# An antibody Fv against an arginine-rich site on a LytR/AlgR response regulator

An arginine flanked by two more arginines marks the centre of this site on a LytR/AlgR family response regulator transcription factor from Tellurirhabdus bombi. The binder was an antibody Fv, numbered here sequentially along each chain. All structures and outcomes below were computed, and none was checked by experiment.

Target sequence: MKKDILVYLTGEGNYTWLHYLDGNKHLTAQTLKFLQTLLPNYIRIHKSILVNPACIRMIRAFPDSLSGAVVLHDGTELPVSRRRWASMRGQLMRTHYSMKPAYS

Starting Fv: VH: EVQLVESGGGLVQPGGSLRLSCAASGFTFDDYFMSWVRQAPGKGLEWVANIDDGGSNTYYLDSLKGRFTISRDNAKNSLYLQMNSLRAEDTAVYYCARLYDEDYGALDPWGQGTLVTVSS VL: DIQMTQSPSSLSASVGDRVTITCRASQGINKYVAWYQQKPGKAPKLLLYAASNLASGVPSRFSGSGSGTDFTLTISSLQPEDFATYYCQQDNTYPLTFGQGTKVEIK

This is the structural model for those sequences.
Amino acid sequence: MKKDILVYLTGEGNYTWLHYLDGNKHLTAQTLKFLQTLLPNYIRIHKSILVNPACIRMIRAFPDSLSGAVVLHDGTELPVSRRRWASMRGQLMRTHYSMKPAYS
Amino acid sequence: EVQLVESGGGLVQPGGSLRLSCAASGFTFDDYFMSWVRQAPGKGLEWVANIDDGGSNTYYLDSLKGRFTISRDNAKNSLYLQMNSLRAEDTAVYYCARLYDEDYGALDPWGQGTLVTVSS
Amino acid sequence: DIQMTQSPSSLSASVGDRVTITCRASQGINKYVAWYQQKPGKAPKLLLYAASNLASGVPSRFSGSGSGTDFTLTISSLQPEDFATYYCQQDNTYPLTFGQGTKVEIK
């Protein structure tokens, strides 16, 4: 039985959407913050977004707004909040260069 | 109701230290970046420091680096400012403020402020 | 560091007047400007963020515009409760910096 890869999580109040590689998503009654404690290798790029770094295809910078995004292999773009971008762009760039995509 | 309440201000001699506290209520404190801003009597506003939601990343006005330390205790819903080697120019009302949004910063709400007076 | 210069430093106006306050950044800051109102003895209150977005609970007579280096706060019809000091703040680049303030007084 093939195991689905969890690609990213989006928070919705006290609930969290789990987004899988096959495009399915599941809503759980656990908070994004709690789920982050169970997923220590995932990166919190936004107040409401936690991403699997192995699923990142590229990092895009927006110099005019001092912000950025991660781009997933299916072309999905997830925003990195401006305040998180300021402190974590080096980590995101290092992770991108030091990791292969989860399914390439 | 979202509230921020500062405490710990007072009279201190030059070279002394104070620790300011800010108690937060009415919102999920550990979801937000936090800020300290000060205002000298009769003067304008001056940003002091920011701290991220987890407490790992801090930012300071350059002239205050090494003397002031921003920190937080998310289990106690509290923000702190440790002020060391205080000087007369540090005399001000110190405000605790919440960073409204991670993308469109701006401070909302603000606490009532706590007065720090540095005088012989 | 980005300098924020407000004009005027003070002004006198009557109830019902249209009031315009400007803020100039020493370099481009996109739309990352906030505006605050402060009454004597009180903490500042957020009016606008991202140059033109009205904060929750702020009356619609307040508006903002600008991008790049030149920003404007407008009060379309001044009310008695609007006599206060107004500050702009850039939120583009650390260190965060405020304008020197504009005091709006009764004429």
């Amino acid at each position: 039985m093939k195991k689905d890869i969890l690609v990213y999580l989006t928070g919705e109040g006290n609930y969290t959407w789990l987004h899988y590689l096959d495009g399915n998503k599941h809503l759980t009654a656990q908070t994004l913050k709690f789920l982050q404690t169970l997923l220590p290798n995932y990166i919190r790029i936004h107040k409401s977004i936690l991403v699997n770094p192995a699923c990142i295809r590229m990092i895009r910078a927006f110099p005019d707004s001092l912000s950025g995004a991660v781009v997933l292999h299916d072309g999905t773009e997830l925003p990195v909040s401006r305040r998180r971008w300021a402190s974590m762009r080096g980590q995101l760039m290092r992770t991108h260069y030091s990791m292969k995509p989860a399914y390439s | 109701e979202v509230q921020l309440v500062e405490s710990g201000g007072g009279l201190v001699q030059p070279g002394g230290s104070l620790r300011l506290s800010c108690a937060a209520s009415g919102f999920t404190f550990d979801d937000y970046f936090m800020s300290w801003v000060r205002q000298a009597p009769g003067k304008g506003l001056e940003w002091v420091a920011n701290i991220d939601d987890g407490g790992s990343n801090t930012y300071y006005l350059d002239s205050l680096k090494g003397r002031f330390t921003i920190s937080r205790d998310n289990a106690k819903n509290s923000l702190y400012l440790q002020m060391n080697s205080l000087r007369a120019e540090d005399t001000a009302v110190y405000y605790c403020a919440r960073l409204y949004d991670e993308d469109y910063g701006a401070l909302d709400p603000w606490g009532q402020g706590t007065l720090v007076t540095v005088s012989s | 560091d980005i300098q924020m210069t407000q004009s005027p430093s003070s002004l006198s106006a009557s109830v019902g007047d249209r009031v315009t306050i400007t803020c100039r950044a020493s370099q481009g800051i996109n739309k990352y400007v906030a505006w605050y109102q402060q009454k004597p003895g009180k903490a500042p209150k957020l009016l606008l963020y991202a140059a033109s977005n009205l904060a929750s609970g702020v009356p619609s007579r307040f508006s903002g515009s600008g991008s790049g280096t030149d920003f404007t706060l407008t009060i379309s019809s001044l009310q008695p409760e609007d006599f206060a000091t107004y500050y702009c703040q850039q939120d583009n680049t650390y260190p965060l910096t405020f304008g020197q303030g504009t005091k709006v007084e009764i004429k």

The target's Arg82, Arg83 and Arg84 lay in a helix, with Lys33, Arg44, His46 and Lys47 adding further basic groups. Asp64, Ser65, Leu66, Ser81, Ala86 and Ser87 completed the site. Each design was built on, and compared with, the best one so far, called the incumbent.

## 1. Heavy-chain Phe33Ile with light-chain Tyr94Lys and Leu96Tyr

These substitutions were predicted to diminish binding sharply. Heavy-chain Phe33, in CDR-H1, had rested against the target's Arg83 and Arg84, while light-chain Tyr94 and Leu96, in CDR-L3, only grazed Arg83. The variant had no reliable pose. Losing a flat ring and placing a lysine near arginines were both plausible costs, but they could not be separated. The starting Fv remained the incumbent.

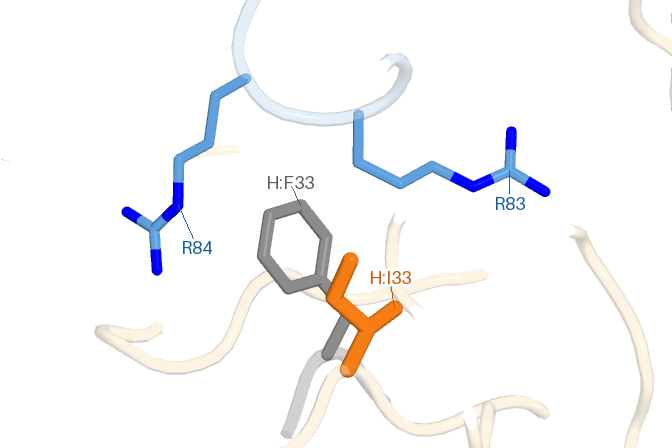
Heavy-chain Phe33Ile beside Arg83 and Arg84, with the old side chain in gray, the new one in orange and target residues in blue. Only one of the repeated predictions is pictured each time, with dashes for its possible hydrogen bonds; some don't hold up in repeat predictions, and the text doesn't count them.

## 2. Light-chain Asp91Lys

Predicted affinity fell steeply with light-chain Asp91Lys. This CDR-L3 aspartate had formed salt bridges and backbone hydrogen bonds with the target's Arg82 and Arg83. Reversing its charge probably turned attraction into repulsion, and no dependable complex emerged. The substitution was dropped.

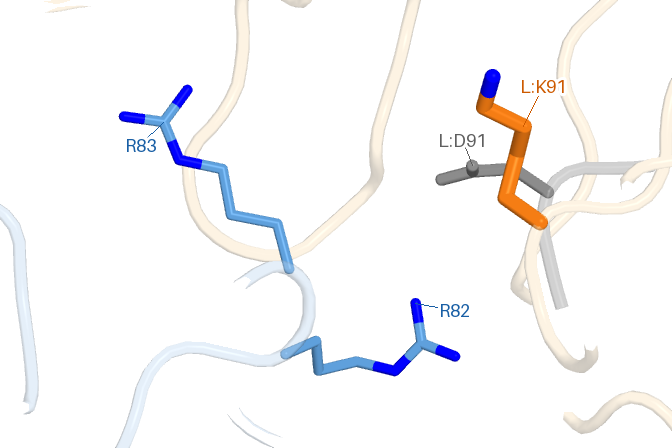
Light-chain Asp91Lys with the target's Arg82 and Arg83.

## 3. Heavy-chain Asp30Glu and Asp53Ser with light-chain Asp91Ser

This design scored far below the incumbent in the prediction and was set aside. Heavy-chain Asp30 had touched the target's Lys33 and hydrogen-bonded to it through the backbone, and glutamate preserved its charge. The serines, however, removed the carboxylates that paired heavy-chain Asp53 with Arg84 and light-chain Asp91 with Arg82 and Arg83. That loss was the likelier cause, though the pose was too uncertain to confirm it.

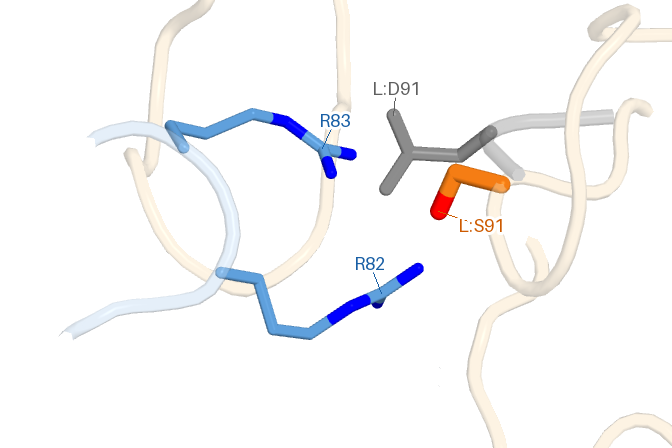
Light-chain Asp91Ser with the target's Arg82 and Arg83.

## 4. Heavy-chain Asp30Gly, Phe33Tyr and Tyr59Ser

Predicted binding was essentially unchanged by these substitutions. Gly30 kept the hydrogen bond to the target's Lys33, which needed only the binder's backbone. Tyr33 still lay against Arg83 but no longer against Arg84, and Ser59, in CDR-H2, gave up the tyrosine's contact with Ser87. The side chains at heavy-chain 30 and 59 thus seemed dispensable here, and another aromatic ring seemed acceptable at 33. With no gain, the incumbent stayed.

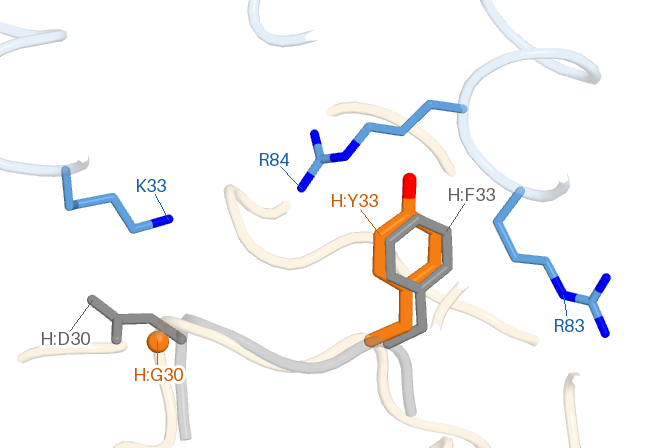
Heavy-chain Phe33Tyr and Asp30Gly with the target's Lys33, Arg83 and Arg84.

## 5. Light-chain Tyr32Glu

The modelled interface deteriorated severely with light-chain Tyr32Glu. The CDR-L1 tyrosine had leaned against the target's Ser65 and Arg82, whereas the glutamate variant could not be placed with confidence. An acid might seem a natural neighbour for arginine, but the ring's broad surface apparently mattered more. Tyrosine was retained.

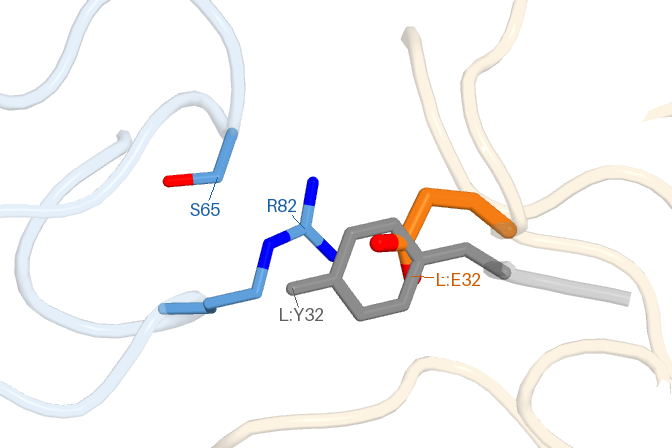
Light-chain Tyr32Glu with the target's Ser65 and Arg82.

## 6. Heavy-chain Asp53Gln

Heavy-chain Asp53Gln came out far behind in the prediction. The aspartate, in CDR-H2, had made a salt bridge with the target's Arg84. Glutamine can hydrogen-bond but is longer and uncharged, and it gave no trustworthy pose. This isolated substitution suggested that a short acid was important here, and Asp53 stayed.

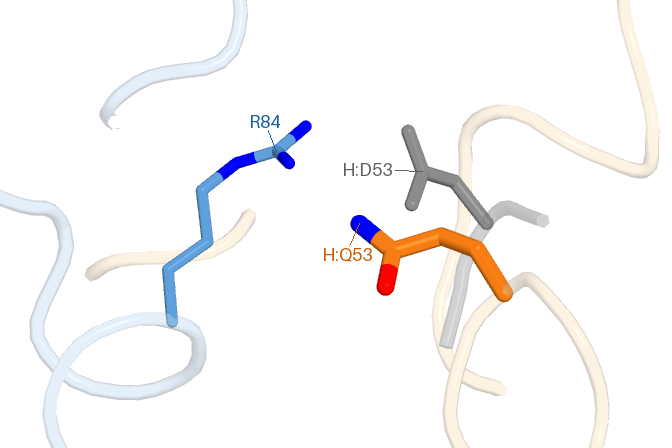
Heavy-chain Asp53Gln with the target's Arg84.

## 7. Heavy-chain Phe33Lys and Gly105Asp

The pair was predicted to diminish binding greatly and was discarded. Lysine replaced the ring lying against the target's Arg83 and Arg84 with a like charge. Aspartate added a side chain in CDR-H3 where glycine had only brushed Arg83. Repulsion or crowding could have been responsible, and no convincing pose was available to distinguish them.

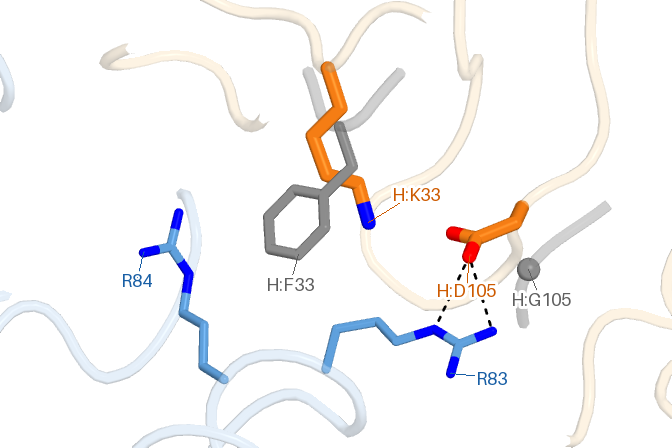
Heavy-chain Phe33Lys and Gly105Asp with the target's Arg83 and Arg84.

## 8. Heavy-chain Asp53Ser with light-chain Asp91Ile

Predicted affinity again fell a long way. Neither serine nor isoleucine could reproduce the aspartates' salt bridges to the target's arginine run, and the binding mode became uncertain. The result agreed with the earlier losses at each position, without showing which cost more. Both aspartates were kept.

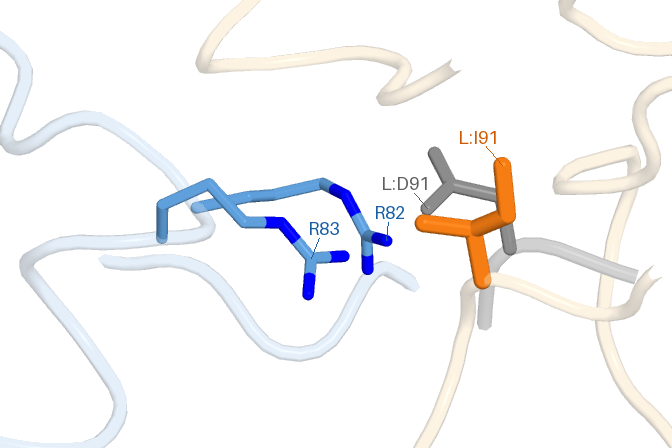
Light-chain Asp91Ile with the target's Arg82 and Arg83.

## 9. Heavy-chain Leu99Glu

Heavy-chain Leu99Glu was predicted to boost binding. The CDR-H3 leucine had merely touched the target's Arg83, whereas glutamate formed a salt bridge with it. Nearby, heavy-chain Glu102 and Asp103 lost packing against Arg84 and Ser81 respectively, and light-chain Asp91 lost its backbone hydrogen bond to Arg83. The new charge pair evidently outweighed these losses, and the design became the incumbent.

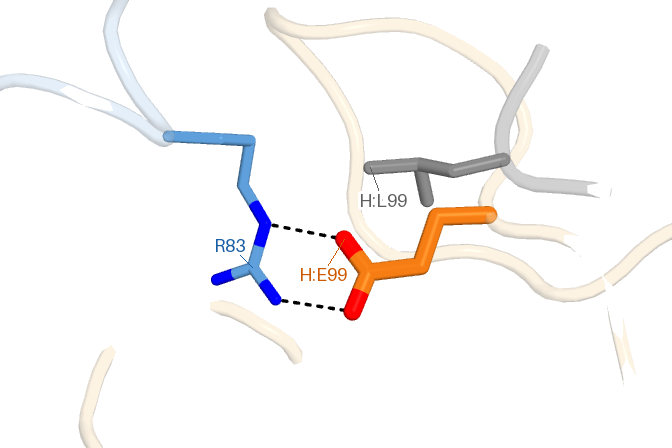
Heavy-chain Leu99Glu with the target's Arg83.

## 10. Heavy-chain Gly54Asp and Glu102Gln with light-chain Asn92Leu

The modelled interface improved with this set. In CDR-H3, Gln102 exchanged the glutamate's salt bridge to the target's Arg84 for a hydrogen bond. It kept the backbone-to-backbone bonds with Arg82 and Arg83 and still touched Lys47, but lost contact with His46 and Ser81.

Light-chain Asn92 had by then only skimmed Leu66 and Arg82. Leucine settled against Ser65 and Leu66 and made a backbone hydrogen bond to Arg82. Heavy-chain Asp54 found no lasting partner, while heavy-chain Asp31 gained contact with Lys47. The leucine's nonpolar fit was a plausible source of the gain, but no substitution was isolated. All three were carried forward.

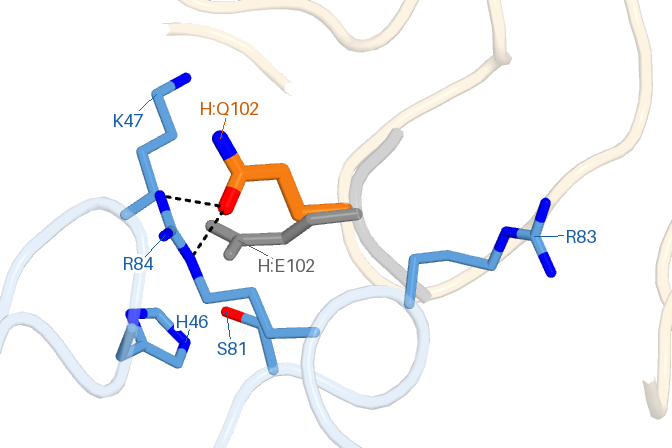
Heavy-chain Glu102Gln with the target's His46, Lys47, Ser81, Arg83 and Arg84.

## 11. Heavy-chain Asp31Gln with light-chain Asn30Ser and Asp91Trp

This combination came out well behind in the prediction, a large loss that left the incumbent in place. Heavy-chain Asp31 had paired with the target's Lys33, light-chain Asn30 had hydrogen-bonded to the Asp64 backbone, and light-chain Asp91 had paired with Arg82. No credible pose remained. Replacing Asp91 with a bulky neutral ring might have been enough, so little could be concluded about the other positions.

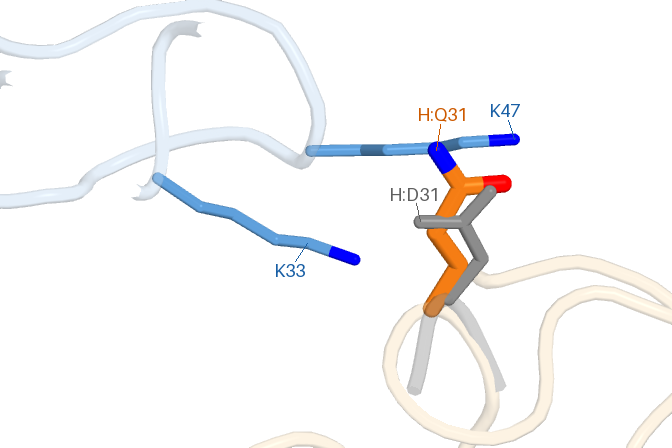
Heavy-chain Asp31Gln with the target's Lys33 and Lys47, the variant laid onto the earlier design's pose.

## 12. Light-chain Tyr32Asn

Light-chain Tyr32Asn scored far below the incumbent in predicted binding and was rejected. Asparagine hardly reached the target's Arg82 and lost Ser65, and light-chain Leu92 also lost contact with Ser65. Together with the glutamate result, this suggested that the position needed a large ring, perhaps partly to support its neighbour.

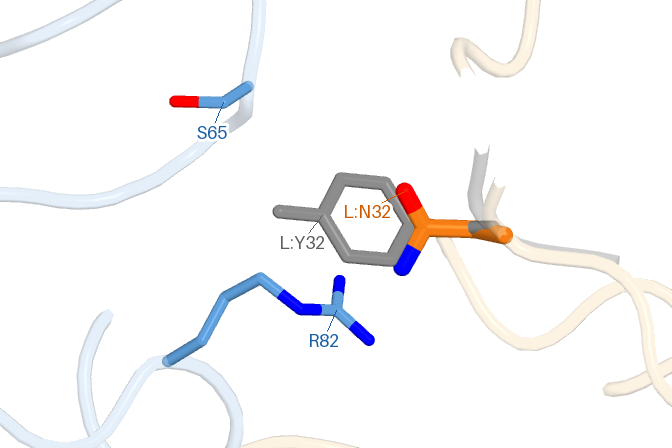
Light-chain Tyr32Asn with the target's Ser65 and Arg82.

## 13. Heavy-chain Ser56Asn with light-chain Thr93Gly

Predicted affinity rose with these substitutions. Heavy-chain position 56 had no persistent target contact before or after, and light-chain position 93 stayed at the fringe of the target's Leu66. The difference appeared elsewhere, as heavy-chain Asp53 and Asp54 both gained salt bridges to Arg44. A shift in CDR-H2 or in the overall pose may have allowed this, but the substituted residues' own contacts did not explain it. This design became the incumbent.

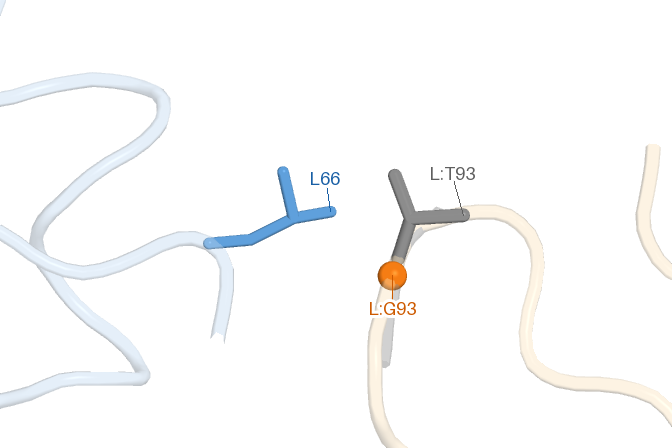
Light-chain Thr93Gly with the target's Leu66.

## 14. Heavy-chain Asn57Leu with light-chain Leu92Arg and Tyr94Gly

The design came out behind in the prediction. Heavy-chain Leu57 touched the target's Ser87 as asparagine had. Light-chain Arg92 lost Ser65, kept Leu66 and the backbone bond to Arg82, and added hydrogen bonds to the Pro63 and Asp64 backbone. Light-chain Asn30 also gained a bond to Asp64.

Light-chain Tyr94, however, had come to hydrogen-bond with Arg83 and rest against Arg83 and Ala86, and glycine offered none of this. Heavy-chain Tyr59 also lost its bond to the Ser87 backbone. The missing ring may have outweighed the new polar contacts, though it was not tested alone. None of the substitutions was kept.

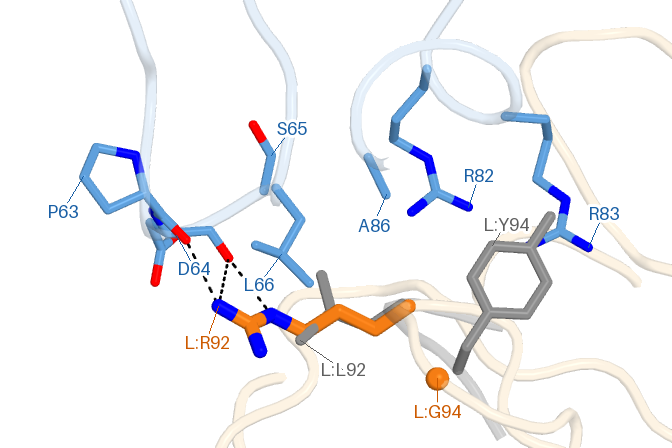
Light-chain Leu92Arg and Tyr94Gly with the target's Pro63, Asp64, Ser65, Leu66, Arg82, Arg83 and Ala86.

## 15. Light-chain Leu92Val

Light-chain Leu92Val was predicted to diminish binding. Valine still met the target's Leu66 but lost Ser65 and the backbone hydrogen bond to Arg82, and light-chain Asp91 lost its own backbone bond to Arg82. Light-chain Tyr32 shifted toward Leu66 and the Ser65 backbone, while heavy-chain Tyr59 took over packing against Ser87 from Asn57. The shorter, β-branched side chain probably seated CDR-L3 less well, so leucine stayed.

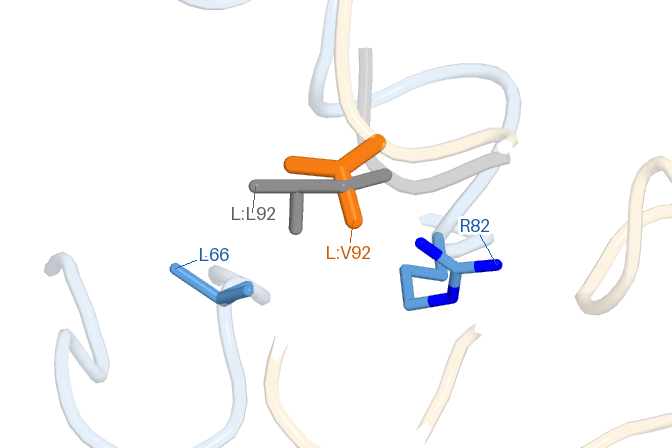
Light-chain Leu92Val with the target's Leu66 and Arg82, the old binder laid onto the new pose.

## The best design

Design 13 was the best overall, with a confidently modelled interface and predicted binding far above the start. It carried heavy-chain Gly54Asp, Ser56Asn, Leu99Glu and Glu102Gln, and light-chain Asn92Leu and Thr93Gly.

Final Fv: VH: EVQLVESGGGLVQPGGSLRLSCAASGFTFDDYFMSWVRQAPGKGLEWVANIDDDGNNTYYLDSLKGRFTISRDNAKNSLYLQMNSLRAEDTAVYYCAREYDQDYGALDPWGQGTLVTVSS VL: DIQMTQSPSSLSASVGDRVTITCRASQGINKYVAWYQQKPGKAPKLLLYAASNLASGVPSRFSGSGSGTDFTLTISSLQPEDFATYYCQQDLGYPLTFGQGTKVEIK

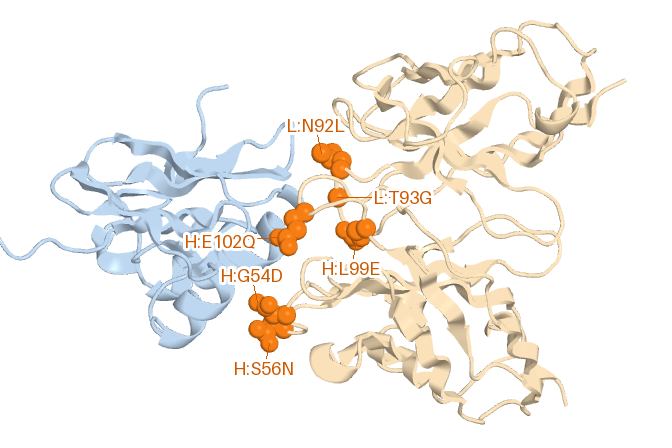
The whole final complex, with the target in pale blue, the binder in pale orange and side chains that differ from the start as orange spheres.

## What the predictions favored

The predictions favored a well-placed acid for each arginine of the target's central run: light-chain Asp91 for Arg82, heavy-chain Glu99 for Arg83 and heavy-chain Asp53 for Arg84. Each was supported by a single substitution. Heavy-chain Asp53 and Asp54 also engaged Arg44, and heavy-chain Asp30 and Asp31 paired with Lys33, though Asp30 had appeared replaceable. Heavy-chain 102 bonded to the arginine run through its backbone and accommodated neutral glutamine.

Around those charges, the models preferred tyrosine at light-chain 32, against Ser65 and Arg82, and leucine over valine at light-chain 92, against Ser65 and Leu66. Aromatic rings at heavy-chain 33 and light-chain 94, beside Arg83, also looked worth keeping, although that evidence came only from combined substitutions.

The changes to avoid, on these predictions, were removing the acids at heavy-chain 53 or light-chain 91, placing lysine against the arginines, and trading the light-chain Tyr32 ring for a smaller polar side chain, even an acidic one.